Side-chain variants of a minibinder for an Asp23/Gls24 family protein

A binding site that mixes hydrocarbon and polar groups poses a double problem: a partner must cover the nonpolar surface closely while compensating any polar group that it takes out of water. The target here, an Asp23/Gls24 family envelope stress response protein, presented such a site across its helices and neighboring loops.

Target sequence: MSKEMEDRNTHILYEKDKIGEVQIADEVVAIIAGLAATEVEGVDSMAGNITNELVGKLGMKNLSKGVKVTVTEEHVSVDLSLNMKYGYSIPAVSEKVQDKVKTAIENMTGLTVLEVNIKIAGVNMDENK

Starting minibinder, 93 residues: SIVFVFKFADGTEIEFDLKKANREKGTKLFLKLLFQLEKSENPNEEMYRIIFAIGWNIMRALREIEENGEDTEEVRKLISEIRELMKELEALQ

Predicted complex (target, then binder):
Amino acid sequence: MSKEMEDRNTHILYEKDKIGEVQIADEVVAIIAGLAATEVEGVDSMAGNITNELVGKLGMKNLSKGVKVTVTEEHVSVDLSLNMKYGYSIPAVSEKVQDKVKTAIENMTGLTVLEVNIKIAGVNMDENK
Amino acid sequence: SIVFVFKFADGTEIEFDLKKANREKGTKLFLKLLFQLEKSENPNEEMYRIIFAIGWNIMRALREIEENGEDTEEVRKLISEIRELMKELEALQ
Repeated sequence: MSKEMEDRNTHILYEKDKIGEVQIADEVVAIIAGLAATEVEGVDSMAGNITNELVGKLGMKNLSKGVKVTVTEEHVSVDLSLNMKYGYSIPAVSEKVQDKVKTAIENMTGLTVLEVNIKIAGVNMDENK
Repeated sequence: SIVFVFKFADGTEIEFDLKKANREKGTKLFLKLLFQLEKSENPNEEMYRIIFAIGWNIMRALREIEENGEDTEEVRKLISEIRELMKELEALQ
């Protein structure tokens, strides 16, 4: 029986058993981060490798790749790797991504985001848009 | 009562009672919706973004209810937006 059965601030990331709940929580945060980041104008796609093995489906793999989540005691640190669209200011887009990702994670999970670190892995030079 | 029933092409229905929920249940619903979409034959990015918008509005509604009660204009607006998104999701399946 969980020692935190109070129902007011139960978070899926706070557990003694690391196997099931931690992986699920990290996956949820990673998916939220990817969705939020790719909604920012100027972000082309998530870059990098899938770091959460629980995301086995093709659709969710693209949303969470290049996302590393560290969660301790209701605090979250997120590392993102992004591909940019051509013609956008990297500093401006990065700031919007940091804000969007922080807001999304805090709203969707109630966790406090300490930092969102962004790496620009590339720029899409595609002329199609 | 404020109950959402999410219906998927394989006949699965996921029920969520907004008035009996908390933040953890809202997050679990979002995860259930995502994984259920992953089972579908032809999931696409638009469907994932609609599910994200649904989850977003549910979490905002839960926060608004906790802070200001369930009978506010903001809660009614959020419920309406959630129901519109649910229609869009069903139409894409």

All structures and effects on binding were computed predictions, and none was measured. Each mutation was made in the binder and judged against the running best, initially the starting design.

1. The first mutation was W to M at position 56, in helix 2, where the tryptophan lay against target T103, A104, N107 and M108. For this variant, the predicted strength of binding grew. Methionine kept all of those contacts but T103, and binder E38 lost touch with target K57. A slimmer, flexible side chain may have settled more easily against this target helix. M56 was carried forward.

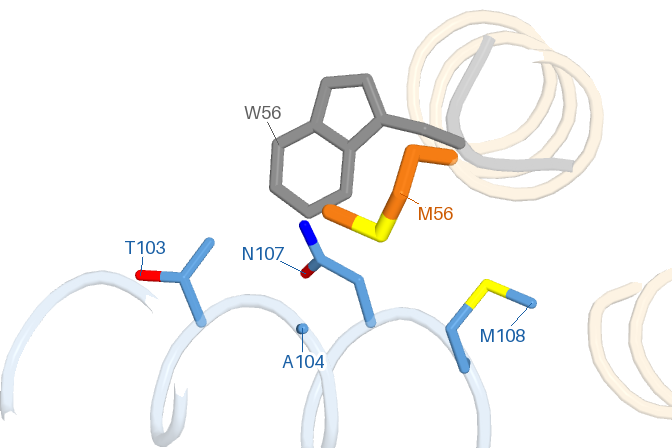
W to M at position 56 is shown with the old side chain gray, the new one orange, and target T103, A104, N107 and M108 blue. Each close-up shows one of several predicted models, with close polar atoms joined by dashes; the description keeps to bonds found in a majority of the models.

2. In helix 1, T to R at position 27 replaced a threonine that hydrogen-bonded to the backbone of target M108. Carrying this mutation, the binder was expected to attach more firmly. Arginine bonded to the backbone of target N107 instead and lay along M108, T109 and G110. The binder shifted, with its F35 replacing its L31 against target V28. Arginine's length probably let it combine a hydrogen bond with broader packing. R27 joined M56 in the running best.

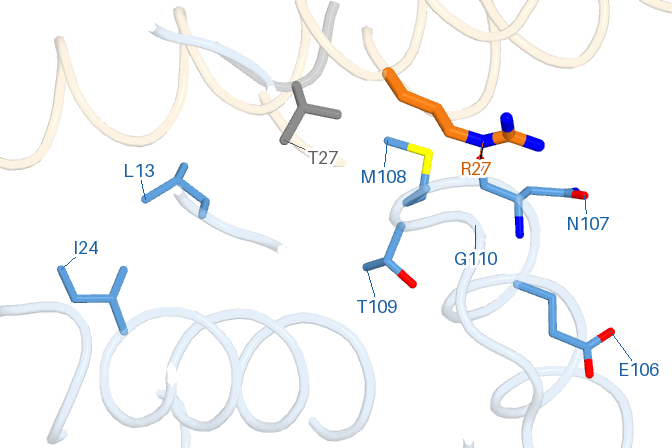
T to R at position 27 is shown with target residues including N107, M108, T109 and G110.

3. F to K at position 35 changed a helix 1 residue that touched target I24, V28 and M60. According to the prediction, this made the binder worse at holding the target. Lysine found no lasting contact, the binder moved, and its L34 and E38 lost interactions with target M60. A charged side chain was presumably a poor cover for this nonpolar patch. F35 stayed.

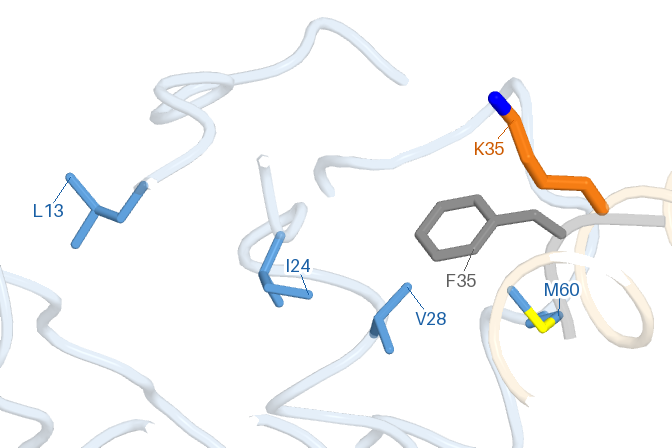
F to K at position 35 is shown with target L13, I24, V28 and M60.

4. F to M at position 30, in helix 1, replaced a ring resting on target I32 and M108. In the presence of this mutation, modelled binding appeared greatly diminished. Methionine reached only M108, and in the altered pose binder R27 lost its hydrogen bond to target N107. A flexible chain apparently could not reproduce the fit of a flat, rigid ring. F30 was retained.

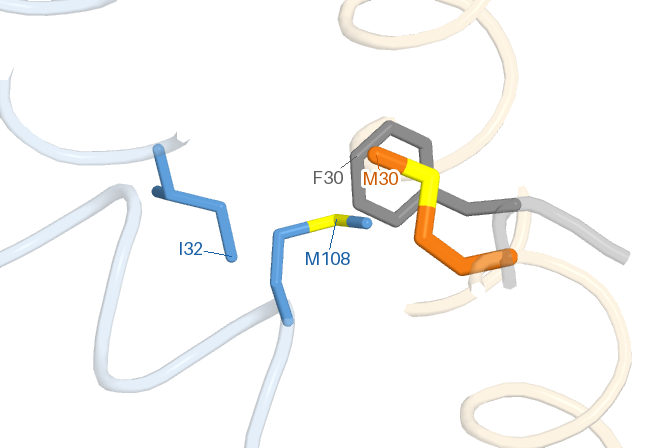
F to M at position 30 is shown with target I32 and M108.

5. R to L at position 63 altered a helix 2 residue that only grazed target N107. In the prediction, the variant performed worse than the running best. Leucine made no persistent contact, and the binder moved: its L31 reached target V22 and I24, while its L34 and F35 left target M60. The arginine's faint contact did not readily explain the result. R63 was kept.

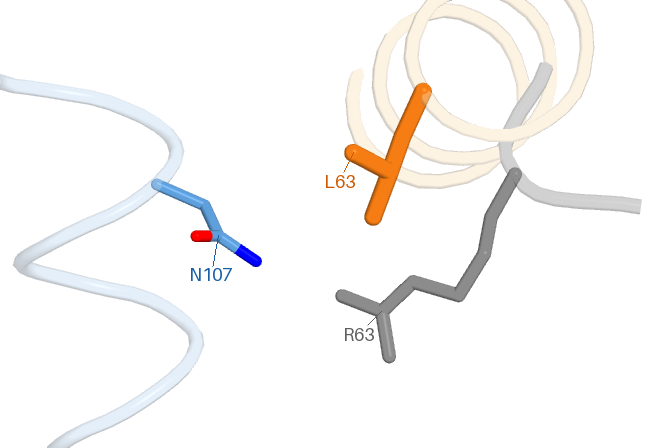
R to L at position 63 is shown with target N107.

6. R to K at position 49, in helix 2, replaced an arginine that lay against target L35 and hydrogen-bonded to T38. For this variant, the computed strength of binding shrank. The pose changed, and lysine merely brushed L35, with no bond to T38. Since the charge was conserved, arginine's reach and branched hydrogen-bonding group probably mattered. R49 remained.

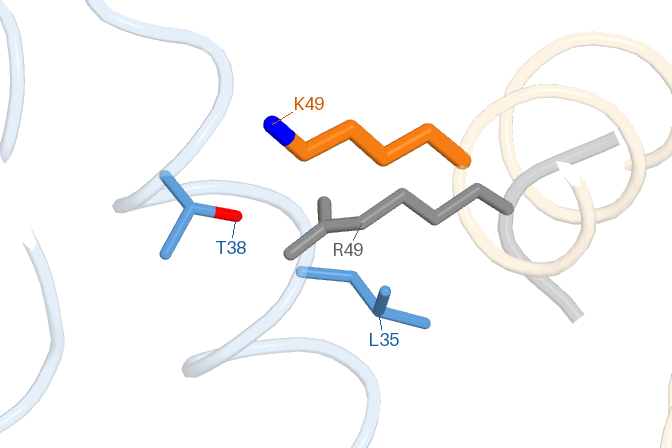
R to K at position 49 is shown with target L35 and T38.

7. F to V at position 30 exchanged the ring on target I32 and M108 for a short, branched side chain. With valine, the binder was predicted to attach far less firmly. Valine touched only M108, and binder F35 and E38 lost interactions with target M60. It was probably too small and too differently shaped to fill the ring's place. The mutation was dropped.

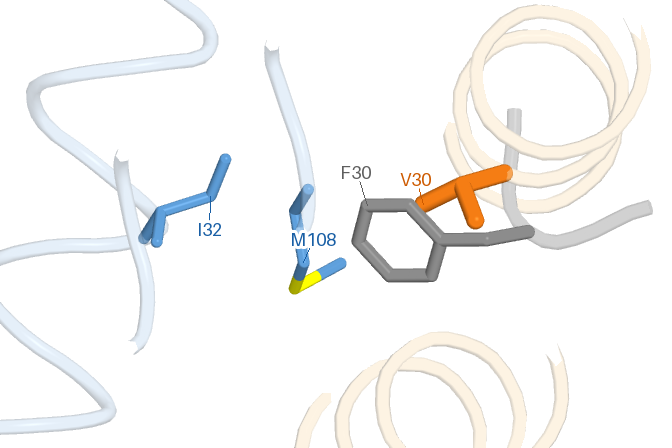
F to V at position 30 is shown with target I32 and M108.

8. F to N at position 52 changed a helix 2 residue that contacted target L35, A36, E39 and A104. According to the prediction, this made the binder much worse at holding the target. Asparagine kept only L35, and several helix 1 contacts rearranged. A small polar amide seemed unable to span the largely nonpolar surface that the ring had covered. F52 stayed.

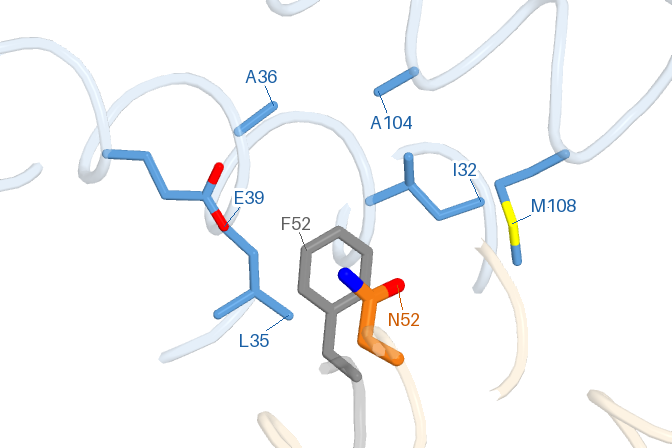
F to N at position 52 is shown with target I32, L35, A36, E39, A104 and M108.

9. A to R at position 53, in helix 2, replaced an alanine with no consistent target contact. In the presence of arginine, predicted binding appeared enhanced. R53 formed a salt bridge with target E39, as did binder R49, while binder K28 and L31 gained contacts with target V22 and I24, respectively. The likely benefit was a positive charge long enough to reach the target's carboxylate. R53 was carried forward with R27 and M56.

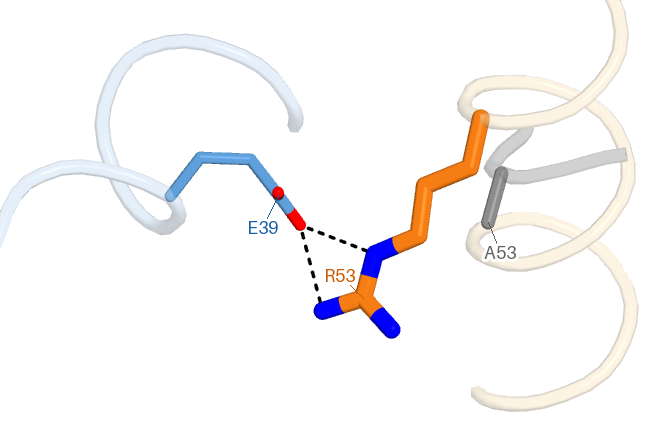
A to R at position 53 is shown with target E39.

10. L to W at position 34 enlarged a helix 1 residue lying against target V28 and M60. Against the target, the variant was predicted to perform worse than the running best. Tryptophan touched target V28, I31 and L35 but left M60, with which binder F35 and E38 also lost interactions. The bulky ring may have gained its new neighbors at the expense of the fit around M60. L34 was retained.

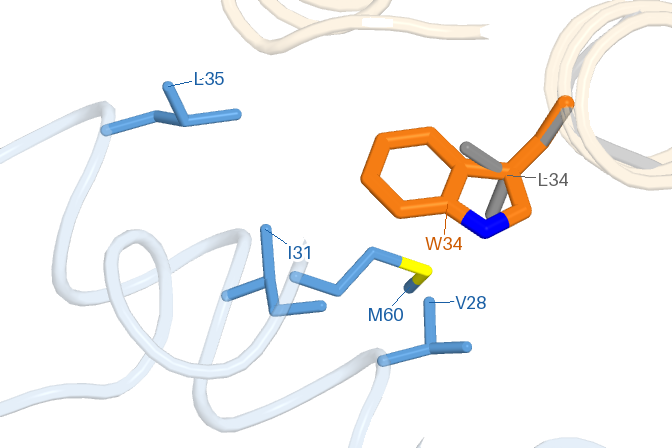
L to W at position 34 is shown with target V28, I31, L35 and M60, the old binder laid onto the new pose.

11. F to M at position 30 was tried again, now alongside binder R53, with the original ring still on target I32 and M108. For this variant, the predicted strength of binding shrank sharply. Methionine touched both residues this time, but the binder shifted and its K28, L31 and L34 each lost a contact. Reaching the same partners was apparently no substitute for the ring's shape. The running best was unchanged.

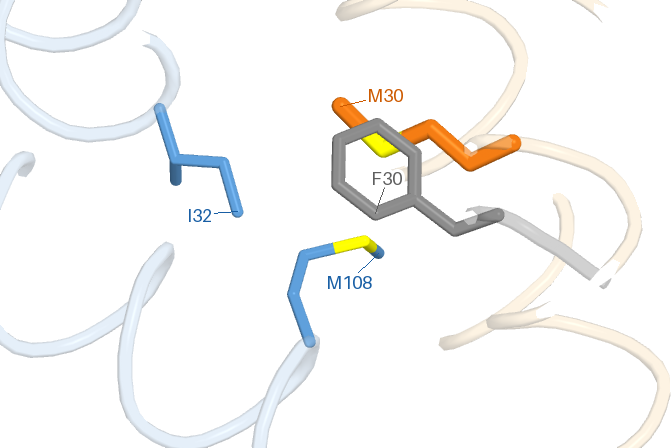
F to M at position 30 is shown beside target I32 and M108.

12. F to W at position 30 substituted a larger aromatic for the ring on target I32 and M108. Carrying tryptophan, the binder was expected to attach less firmly. It kept both contacts and added target V28. The penalty was milder than for methionine or valine, suggesting that an aromatic face suited the site but the extra bulk did not. F30 again stayed.

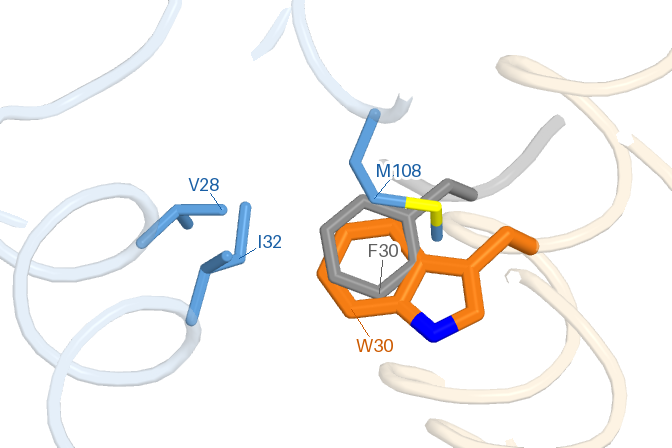
F to W at position 30 is shown with target V28, I32 and M108.

13. R to E at position 60, in helix 2, reversed a positive charge that sat near the similarly charged target K100. According to the prediction, this made the binder no better or worse at holding the target. Glutamate formed no stable contact, and binder K28 and L31 lost their packing against target V22 and I24. Any repulsion relieved may have been weak or offset by those losses. R60 was kept.

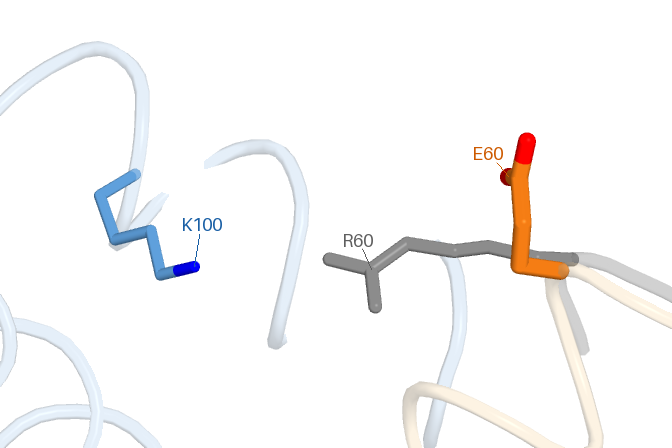
R to E at position 60 is shown with target K100.

14. F to L at position 30 put a branched hydrocarbon in place of the ring touching target I32 and M108. In the presence of leucine, computed binding appeared severely diminished. Leucine reached only M108, and the binder shifted. This again suggested that hydrophobicity without a flat ring was insufficient here. The mutation was set aside.

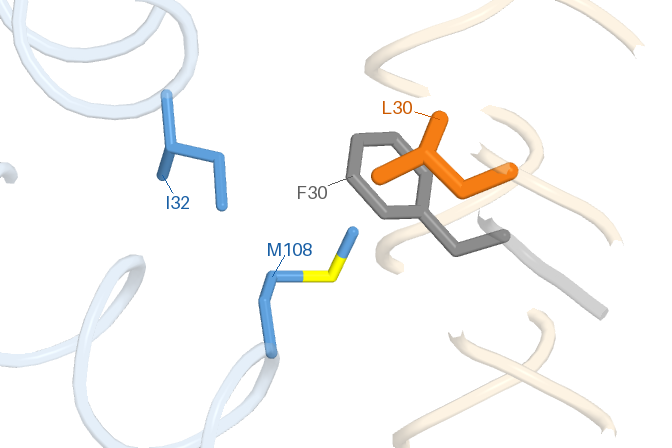
F to L at position 30 is shown with target I32 and M108.

15. K to I at position 28, in helix 1, replaced a lysine that hydrogen-bonded to the backbone of target G20 and touched V22. As modelled, the variant performed on par with the running best. The binder moved, and isoleucine lay against target T10 and L13 instead. The new packing may have roughly balanced the lost loop contacts. K28 remained.

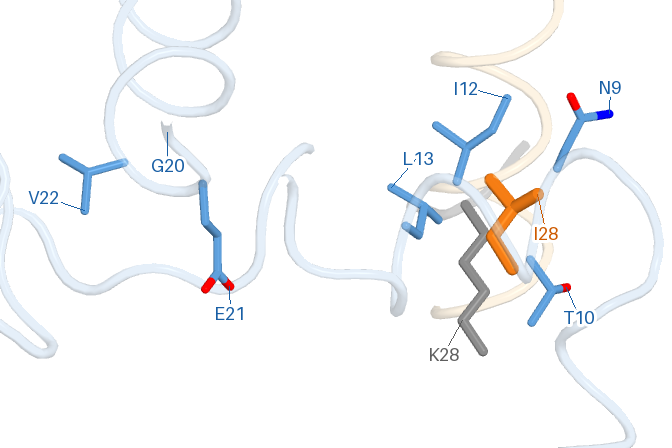
K to I at position 28 is shown with target residues including T10, L13, G20 and V22.

16. K to L at position 32 changed a helix 1 residue that had no regular partner on the target. For this variant, the predicted strength of binding persisted at about the same level. Leucine likewise found no partner, and binder K28 slipped off target V22. Added hydrophobicity probably offered little without a surface to cover. K32 was retained.

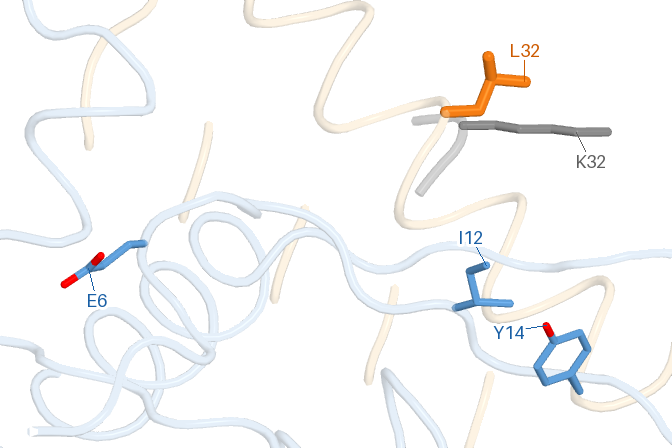
K to L at position 32 is shown with target E6, I12 and Y14.

17. R to N at position 49 replaced an arginine that lay against target L35, hydrogen-bonded to its backbone and to T38, and formed a salt bridge with E39. Carrying asparagine, the binder was predicted to attach far less firmly. The new side chain only skimmed those residues, and binder K28 and F35 lost contact with target V22 and M60, respectively. Lacking both reach and charge, asparagine presumably could not sustain the polar network. R49 stayed.

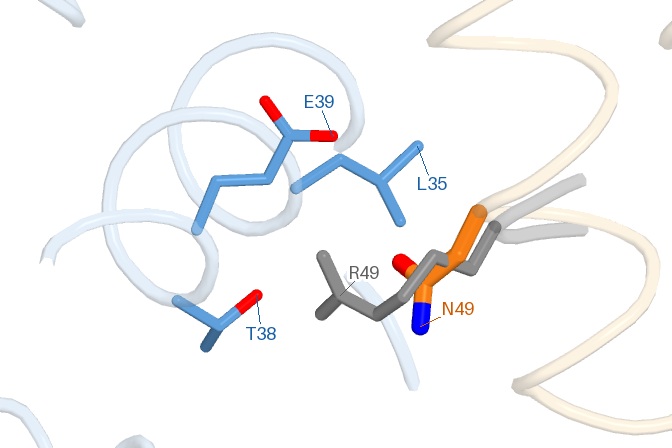
R to N at position 49 is shown with target L35, T38 and E39.

The best design overall came from trial 9 and combined W to M at position 56, T to R at position 27 and A to R at position 53. It ranked far above the start in predicted binding, and its interface was modelled with confidence.

Final sequence: SIVFVFKFADGTEIEFDLKKANREKGRKLFLKLLFQLEKSENPNEEMYRIIFRIGMNIMRALREIEENGEDTEEVRKLISEIRELMKELEALQ

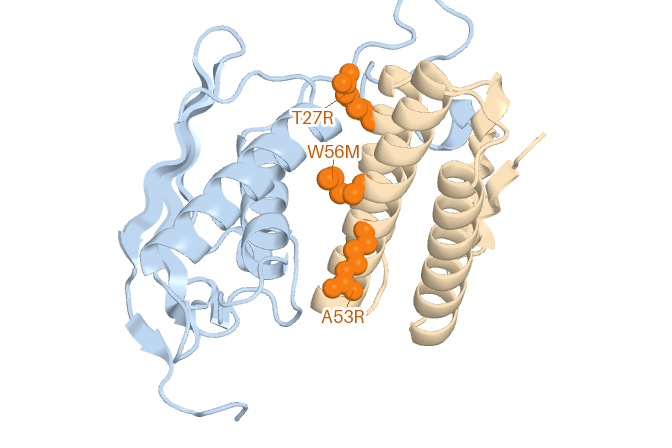
The final complex is shown with the target pale blue, the binder pale orange, and side chains that differ from the start as orange spheres.

For this target, the predictions favored closely fitted nonpolar side chains accompanied by arginines. On binder helix 1, they preferred phenylalanine at position 30, against target I32 and M108, and leucine at 34 and phenylalanine at 35, over target V28 and M60. On helix 2, they preferred phenylalanine at 52, spanning target L35, A36, E39 and A104, and methionine over tryptophan at 56, beside target A104 and M108. Arginine was favored at 27, reaching the backbone of target N107, at 49, engaging target L35, T38 and E39, and at 53, pairing with that same glutamate.

The predictions disfavored nonaromatic replacements at binder position 30, tryptophan at 30 or 34, the polar substitutes tried at 35 and 52, and shorter side chains at 49, even with the charge preserved. Leucine at 63 was also disfavored, for no clear reason. Positions 28, 32 and 60 each tolerated the one substitution tried, with no predicted gain.